# Tuning an antibody against a mycobacterial DUF4178 protein

The target is a DUF4178 domain-containing protein from Mycobacterium, possibly just one domain of it. Its site is an acidic surface of strands and loops, with a few aromatic side chains among the carboxylates.

Target sequence: MRGSVTFREGPFVWWEHLLEGGDQPIWFSVEEDDGRLELAMWITRKDVPLRPGDPYVVDGAMFHETERGRASYTTEGTTGLPAGGEMEFVDCTNEDETVLLSFERWAPDMPWEVSTGKAVSPGELTVYAAPPPSPA

Starting antibody Fv: VH: QVQLQQSAAELARPGASVKMSCKASGYTFTDFAMHWIKQRPGQGLEWIGYISPENGVTEYNQKFRDKTTLTADKSSSTAYMQLSSLTSEDSAVYYCARKLVRRSFLLYWGQGTLVTVSA VL: QAVVTQESALTTSPGETVTLTCRSSTGAVGEDYWANWVQEKPDHLFTGLIGGNSNRLPGVPARFSGSLIGDKAALTITGAQTEDEAIYFCALYARRLRVFGGGTKLTVL

Here is the predicted structure of the unmutated complex.
């Protein structure tokens, strides 16, 4: 695990962790809800030139918005993001909710970042285990 | 398209038990908890509890803890609610419902199952 | 324990703008709780409208909007229509809190 982001919006908190591996970075999102860990893996899509409000067609699939909002965030480790601030997001899913699409803007003057993702079950977590981060 | 199809109306006697179902389609059943809500005529909505099909975890509103049992069957994508020791206070419409996303609340609703308890 | 309060009834006319509110007896919507809005029509037909205070469900008419006004949640119907006559419930929620309001009966005459 290379870095982490903690998000806060109203009564809710969630995390994204940057994993170092393979040929491209992978983000791993974590939120606890209704007695389970909601987990997803995300890939940044620099090949997708969409913005919030466009028709959402990615990889031949149609997506619809499920949520948008603003969150405060703080970072730890090496993420390439600001140390903290307020970010904007728009989250989408396809018709059967098997693929996720997210737009994130980490400051008002930064461009939107697009990511695609998929849910991961807790039983699959063992393949993503990494050494604990060193104490600060 | 997320759909929640509930079982037919139930007519029961006081002291009996009923078990109703909620069949989910249009999404991965284990990705979301299934919540249950009670509505008595002319009254508001009461949250009963949820079950997470992924791991079987449940949480109940304290008022319903001794009244209800929530279960789920992953293979049929079906959630169940059993009401025990029925009284006239249990006559109501019962809904299954799902959150839209984890940071929203119940926005996908089943059509309801009417339970009538009469002597 | 939080009590969620809504207007019991409101009356409007076709084409008018009407605002329904939802508040907690403790805490503030937006900071301590978020709000959902659902519509109930005859015969026990529930339709989700708004989640996360202001996020409209796909397919919900644009005349429905959610917002925060002070420490309350608000559902605004801009240009009400006769088919909007219904009972509107809010729910206030957080990670372990799930409380419905009593519902607002909206009459469109």

Numbering is sequential along each chain. Antibody residues carry VH or VL, and all others belong to the target. Structures and binding changes alike are computed, not measured. Each trial starts from the best design so far and is judged against it, and only improvements are kept.

## 1. VH E54K + VH K99N

With VH E54K + VH K99N, predicted binding suffers badly. Originally, VH E54 in CDR-H2 forms a salt bridge with R36, and VH K99 in CDR-H3 bridges D33 and D34. The variant cannot be placed reliably on the target. Reversing one charge and removing another probably spoils both pairings, though their shares are unknown.

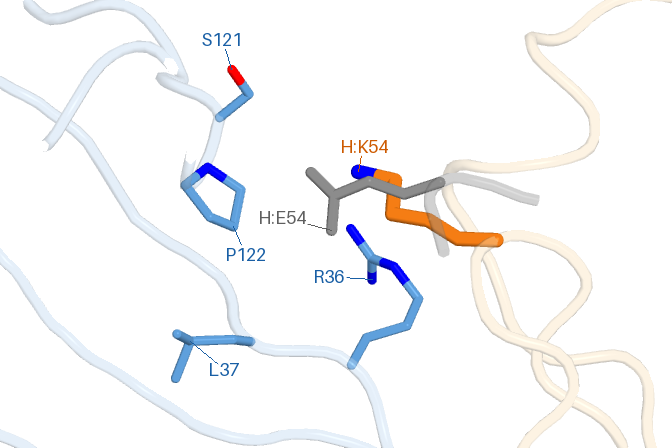
VH E54K beside R36 and P122, with the old side chain gray, the new one orange and target residues blue. Here and below, any dashes link polar atoms that lie close in one sampled model; the text goes by what most predictions agree on, which may be fewer bonds.

## 2. VH R103I + VL E31Q

VH R103I + VL E31Q is evaluated, and the prediction is strongly unfavorable. VH R103 in CDR-H3 lies against F12 and W14 while pairing with E31, E67 and D91. Isoleucine, short and uncharged, keeps only a contact with E67. VL position 31 grazes G10 and P11 either way, so the lost arginine is the likelier cause.

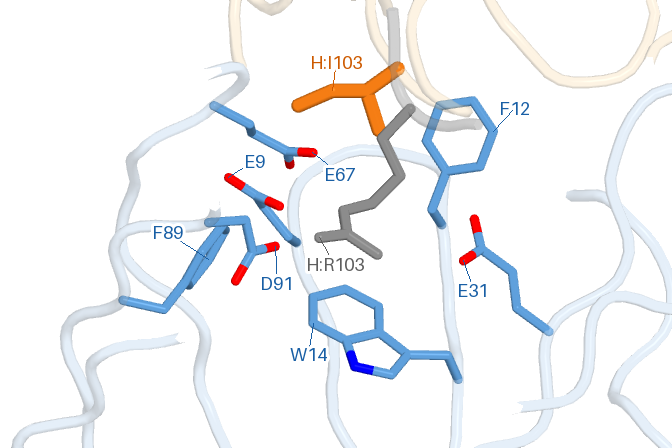
VH R103I among F12, W14, E31, E67 and D91.

## 3. VH D31W + VH V57N

With VH D31W + VH V57N, the antibody is predicted to bind more avidly. In CDR-H1, VH W31 keeps the backbone hydrogen bond to R36 and adds packing against A119. In CDR-H2, VH N57 replaces valine's packing on G35 with a hydrogen bond to its backbone. Either could help, and both are carried forward.

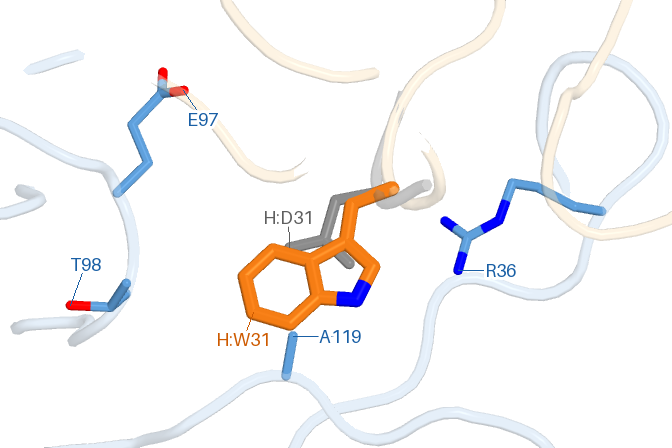
VH D31W near R36, E97, T98 and A119.

## 4. VH V101I + VL Y93A

One would expect VH V101I + VL Y93A to bind far more weakly than the best design so far. VH V101 rests on T66 and E67, whereas isoleucine touches only T66. Trimming VL Y93 in CDR-L3 removes its packing against F12, and neighboring VL A94 loses P11. Uncovering this hydrophobic patch may explain part of the drop.

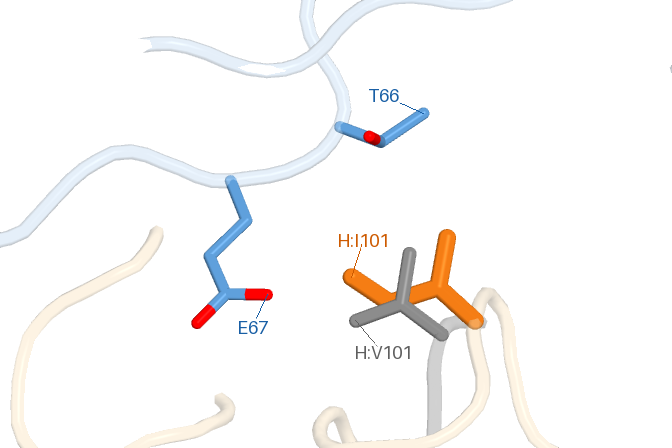
VH V101I beside T66 and E67.

## 5. VH K99Q + VL W34F

The antibody is altered by VH K99Q + VL W34F, and its predicted grip loosens greatly. Beforehand, VL W34 in CDR-L1 covers E9 through F12, and VH K99 pairs with D33 and D34. No dependable complex emerges afterward. Neutral glutamine cannot form salt bridges, but this pair alone cannot separate that loss from the change of ring.

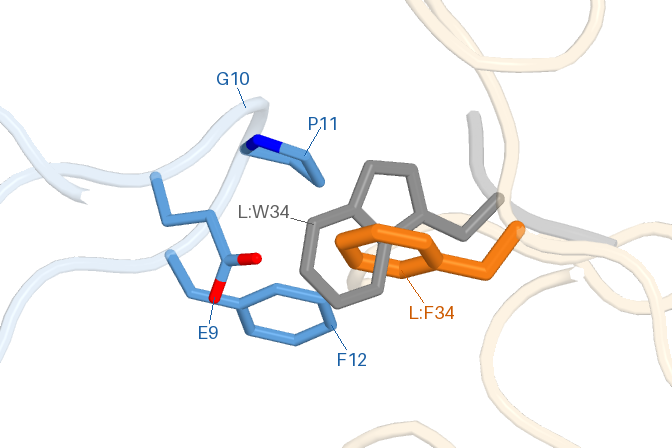
VL W34F beside E9, G10, P11 and F12.

## 6. VH V101L + VL W34Y

As for VH V101L + VL W34Y, computed binding falls sharply. VH L101 still meets T66 and E67. VL Y34 gains a hydrogen bond to E9 but no longer covers G10 and P11. Elsewhere, VH W31 loses its bond to R36, and D91 switches from VH R103 to VH R102. These mixed changes do not clearly explain so large a drop.

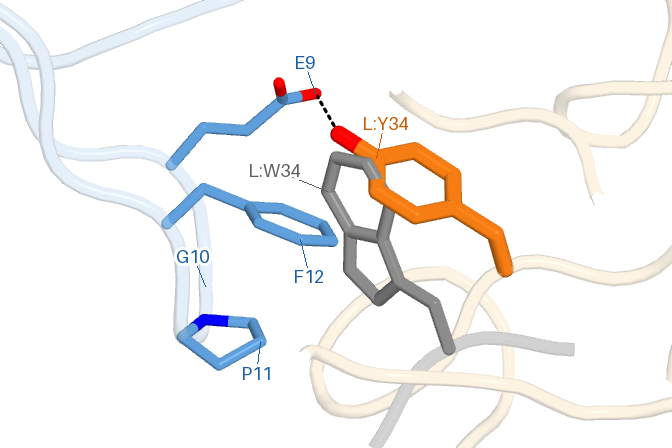
VL W34Y beside E9, G10, P11 and F12.

## 7. VH F32H + VL W34F

The prediction for VH F32H + VL W34F comes out favorable, and both mutations are kept. VL F34 covers E9 through F12 just as tryptophan does, while VH H32 in CDR-H1 only brushes E97, which phenylalanine packs against. Elsewhere, VH R102 gains a salt bridge to D91 and VL Y93 a hydrogen bond to D33, though some packing on T66 and E67 goes. The source of the gain is unclear, but trial 5 now points toward VH K99Q.

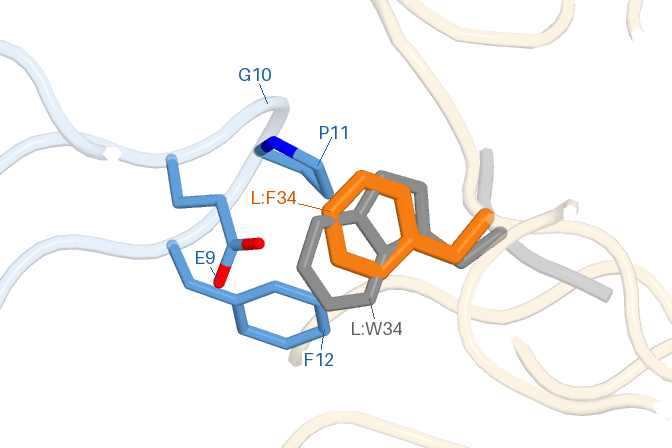
VL W34F with E9, G10, P11 and F12.

## 8. VH E54F

With VH E54F, the antibody is expected to bind far less avidly. Phenylalanine keeps the packing on P122 but gives up both the packing and the salt bridge with R36, and several other contacts shift. This lone mutation suggests that R36 needs an acidic partner, which also fits trial 1.

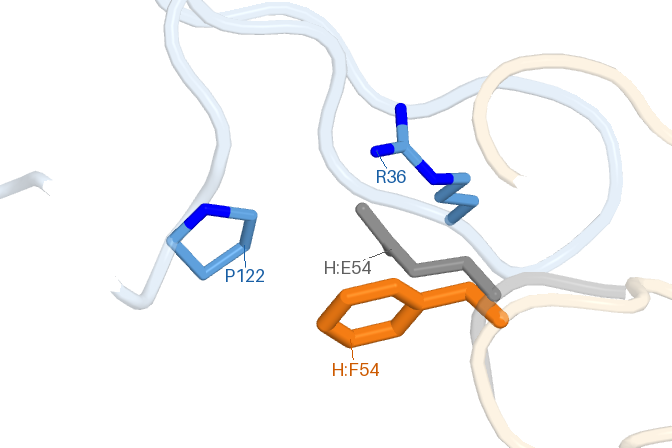
VH E54F beside R36 and P122.

## 9. VH R98G + VL D32M

One would expect much weaker binding from VH R98G + VL D32M. VH R98, at the base of CDR-H3, forms a salt bridge with E97; glycine makes no lasting contact and may loosen the loop. VH R103 also loses its bridge to D91. VL position 32 only skims P11 before and after, making VH R98G the stronger suspect.

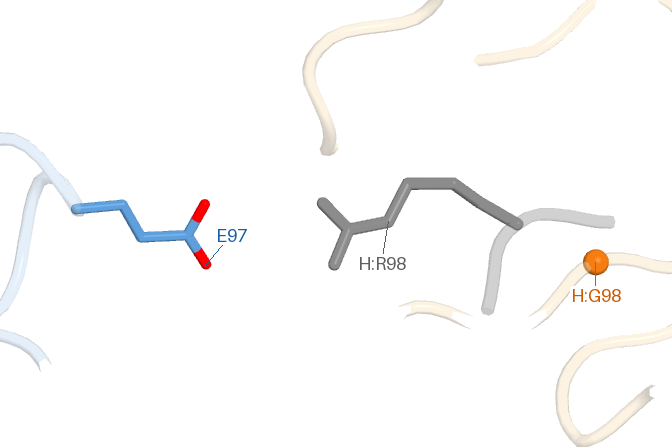
VH R98G near E97.

## 10. VH R102T

The mutation VH R102T tightens the predicted grip and is carried forward. Arginine here bridges E31, E67 and D91. Threonine gives up those bridges, keeps the packing on E31 and D33, and hydrogen bonds to E38. VH L100 regains T66, and VH R103 and VL N55 regain packing on E67, although some R36 contacts go. Two adjacent arginines may have been crowding the same acids, so that a smaller residue lets the loop settle.

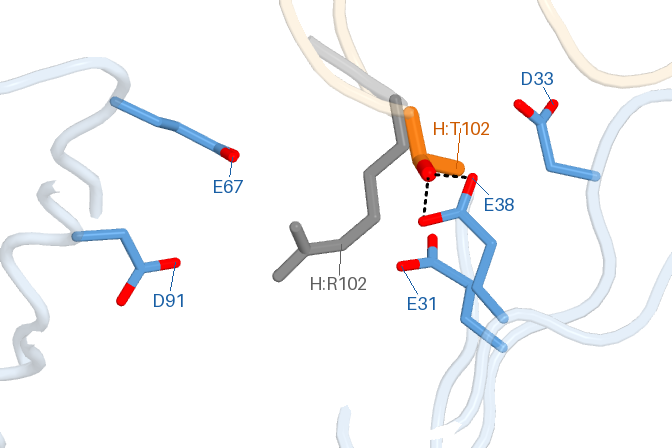
VH R102T among E31, D33, E38, E67 and D91.

## 11. VH G26S + VH R98Y

In the case of VH G26S + VH R98Y, modelled binding suffers heavily. VH G26 in CDR-H1 only grazes E95 and D96, and serine makes no steady contact. Tyrosine cannot replace the salt bridge from VH R98 to E97. With trial 9, this suggests that the position needs charge and that bulk is no substitute.

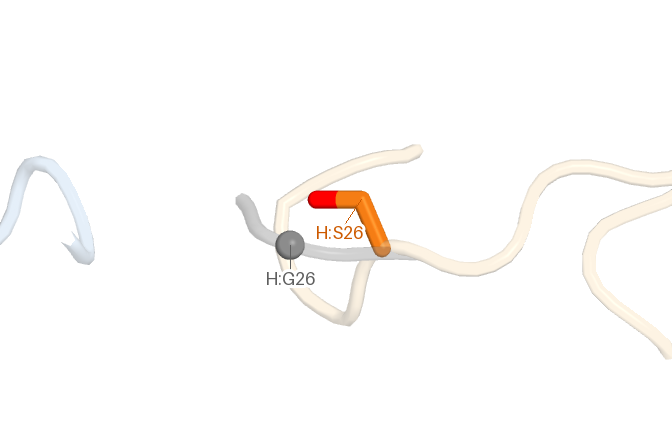
VH G26S, with no target residue close enough to be drawn.

## 12. VH R98Y + VH R103I

VH R98Y + VH R103I receives a strongly unfavorable prediction. In the best design so far, VH R98 pairs with E97, and VH R103 pairs with E9, E31, E67 and D91 while lying against F12 and W14. Without these arginines, no credible binding arrangement is found, probably because so much charge pairing disappears at once.

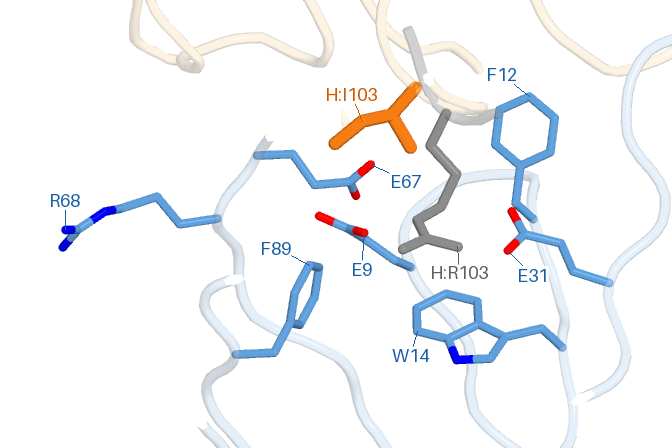
VH R103I among E9, F12, W14, E31 and E67.

## 13. VH Y27M + VH K99A

With VH Y27M + VH K99A, predicted binding is far less avid. VH position 27 remains marginal, near E97. Alanine at VH position 99 abandons D33 and D34, and the bridges from VH R98 to E97 and VH R103 to D91 also vanish. Three neutral replacements for VH K99 have now fared badly, each alongside another mutation, which implicates the lost charge.

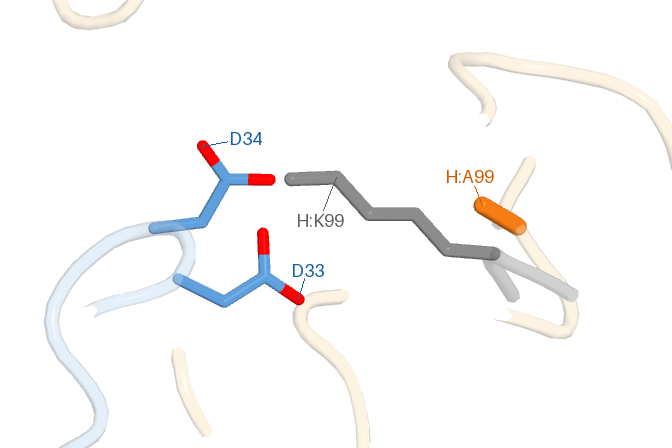
VH K99A beside D33 and D34.

## 14. VL A94G + VL R95K

One would expect VL A94G + VL R95K to bind about as tightly as the best design so far, which therefore stays. VL A94 packs against P11, while VL R95 touches F12 and hydrogen bonds to the E32 backbone. Their replacements only brush P11 and F12, so these CDR-L3 contacts appear to contribute little.

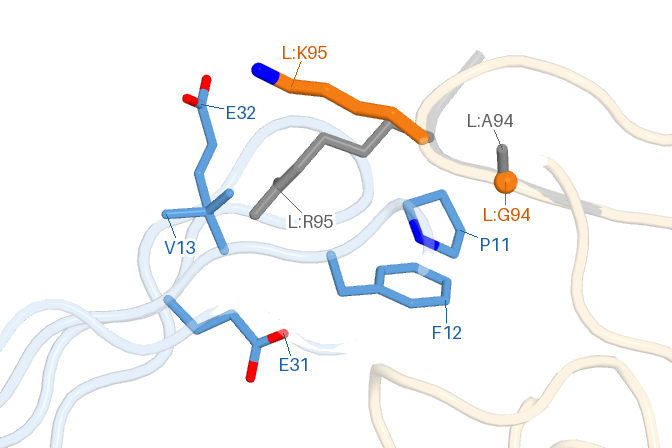
VL R95K and VL A94G near P11, F12 and E32.

## 15. VL A94F

The antibody is altered by VL A94F, which loosens its predicted grip. Phenylalanine touches P11 as alanine does, but VL F34 loses E9 and G10, and VH R103 loses its bridge to D91. Since glycine is tolerated here, the large ring probably disturbs its neighbors.

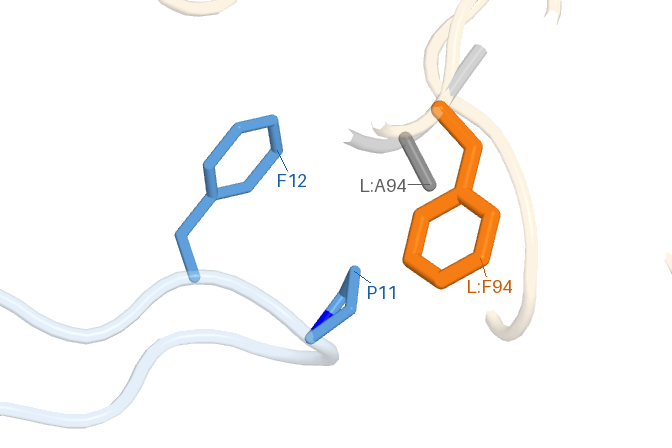
VL A94F beside P11 and F12.

## 16. VH T28Y + VH A33V

For VH T28Y + VH A33V, predicted binding suffers. Both CDR-H1 mutations add packing: VH Y28 settles on T98, which threonine only grazes, and VH V33 touches R36 as well as D34. However, VH N55 and VH N57 lose their hydrogen bonds to the G35 backbone, and VH T102 switches its bond from E38 to E31. The extra bulk may displace better interactions.

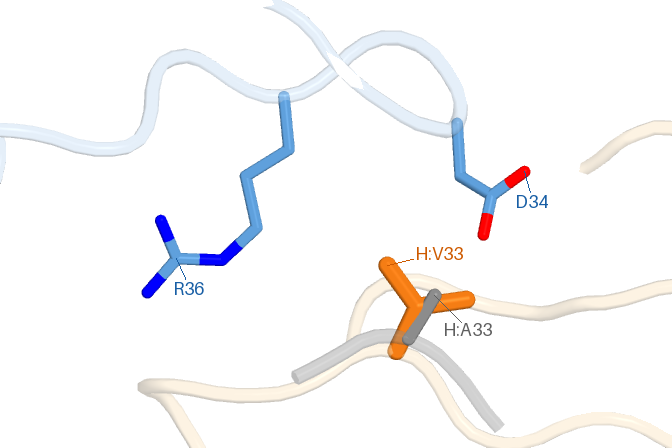
VH A33V beside D34 and R36.

## What this target wants

The best design comes from trial 10 and carries VH D31W + VH F32H + VH V57N + VH R102T + VL W34F. It is predicted to bind far better than the start, with a confidently modelled interface.

Final antibody: VH: QVQLQQSAAELARPGASVKMSCKASGYTFTWHAMHWIKQRPGQGLEWIGYISPENGNTEYNQKFRDKTTLTADKSSSTAYMQLSSLTSEDSAVYYCARKLVTRSFLLYWGQGTLVTVSA VL: QAVVTQESALTTSPGETVTLTCRSSTGAVGEDYFANWVQEKPDHLFTGLIGGNSNRLPGVPARFSGSLIGDKAALTITGAQTEDEAIYFCALYARRLRVFGGGTKLTVL

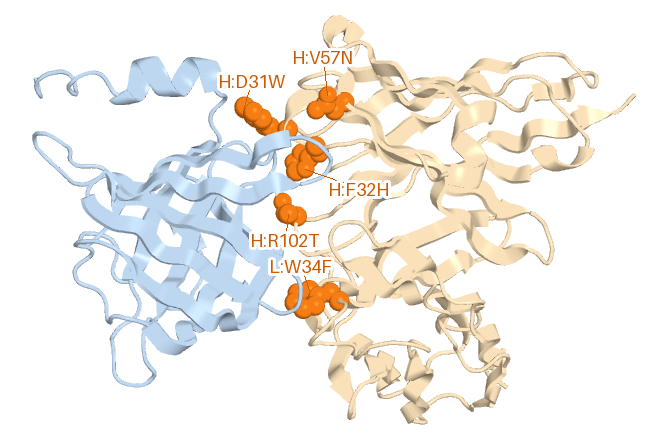
The whole final complex, with the target pale blue, the antibody pale orange and side chains that differ from the start as orange spheres.

The predictions favor precisely placed charges. VH R98 meets E97, VH K99 meets D33 and D34, and VH R103 reaches E9, E31, E67 and D91 while lying against F12 and W14. Opposite R36, they favor acidic VH E54. More positive charge is not always better, since small, polar threonine outperforms arginine at VH position 102.

Around these charges, the favored design places aromatic VL F34 and VL Y93 on the patch from E9 to F12, VH V101 on T66 and E67, VH W31 against A119 through S121, and VH N55 and VH N57 on the G35 backbone. Mutations at these positions were tested only in pairs, if at all, so their individual worth is less certain.

The predictions argue against removing the charges at VH positions 54, 98, 99 and 103, against bulk at VL position 94, and, more tentatively, against enlarging VH A33 or VH V101.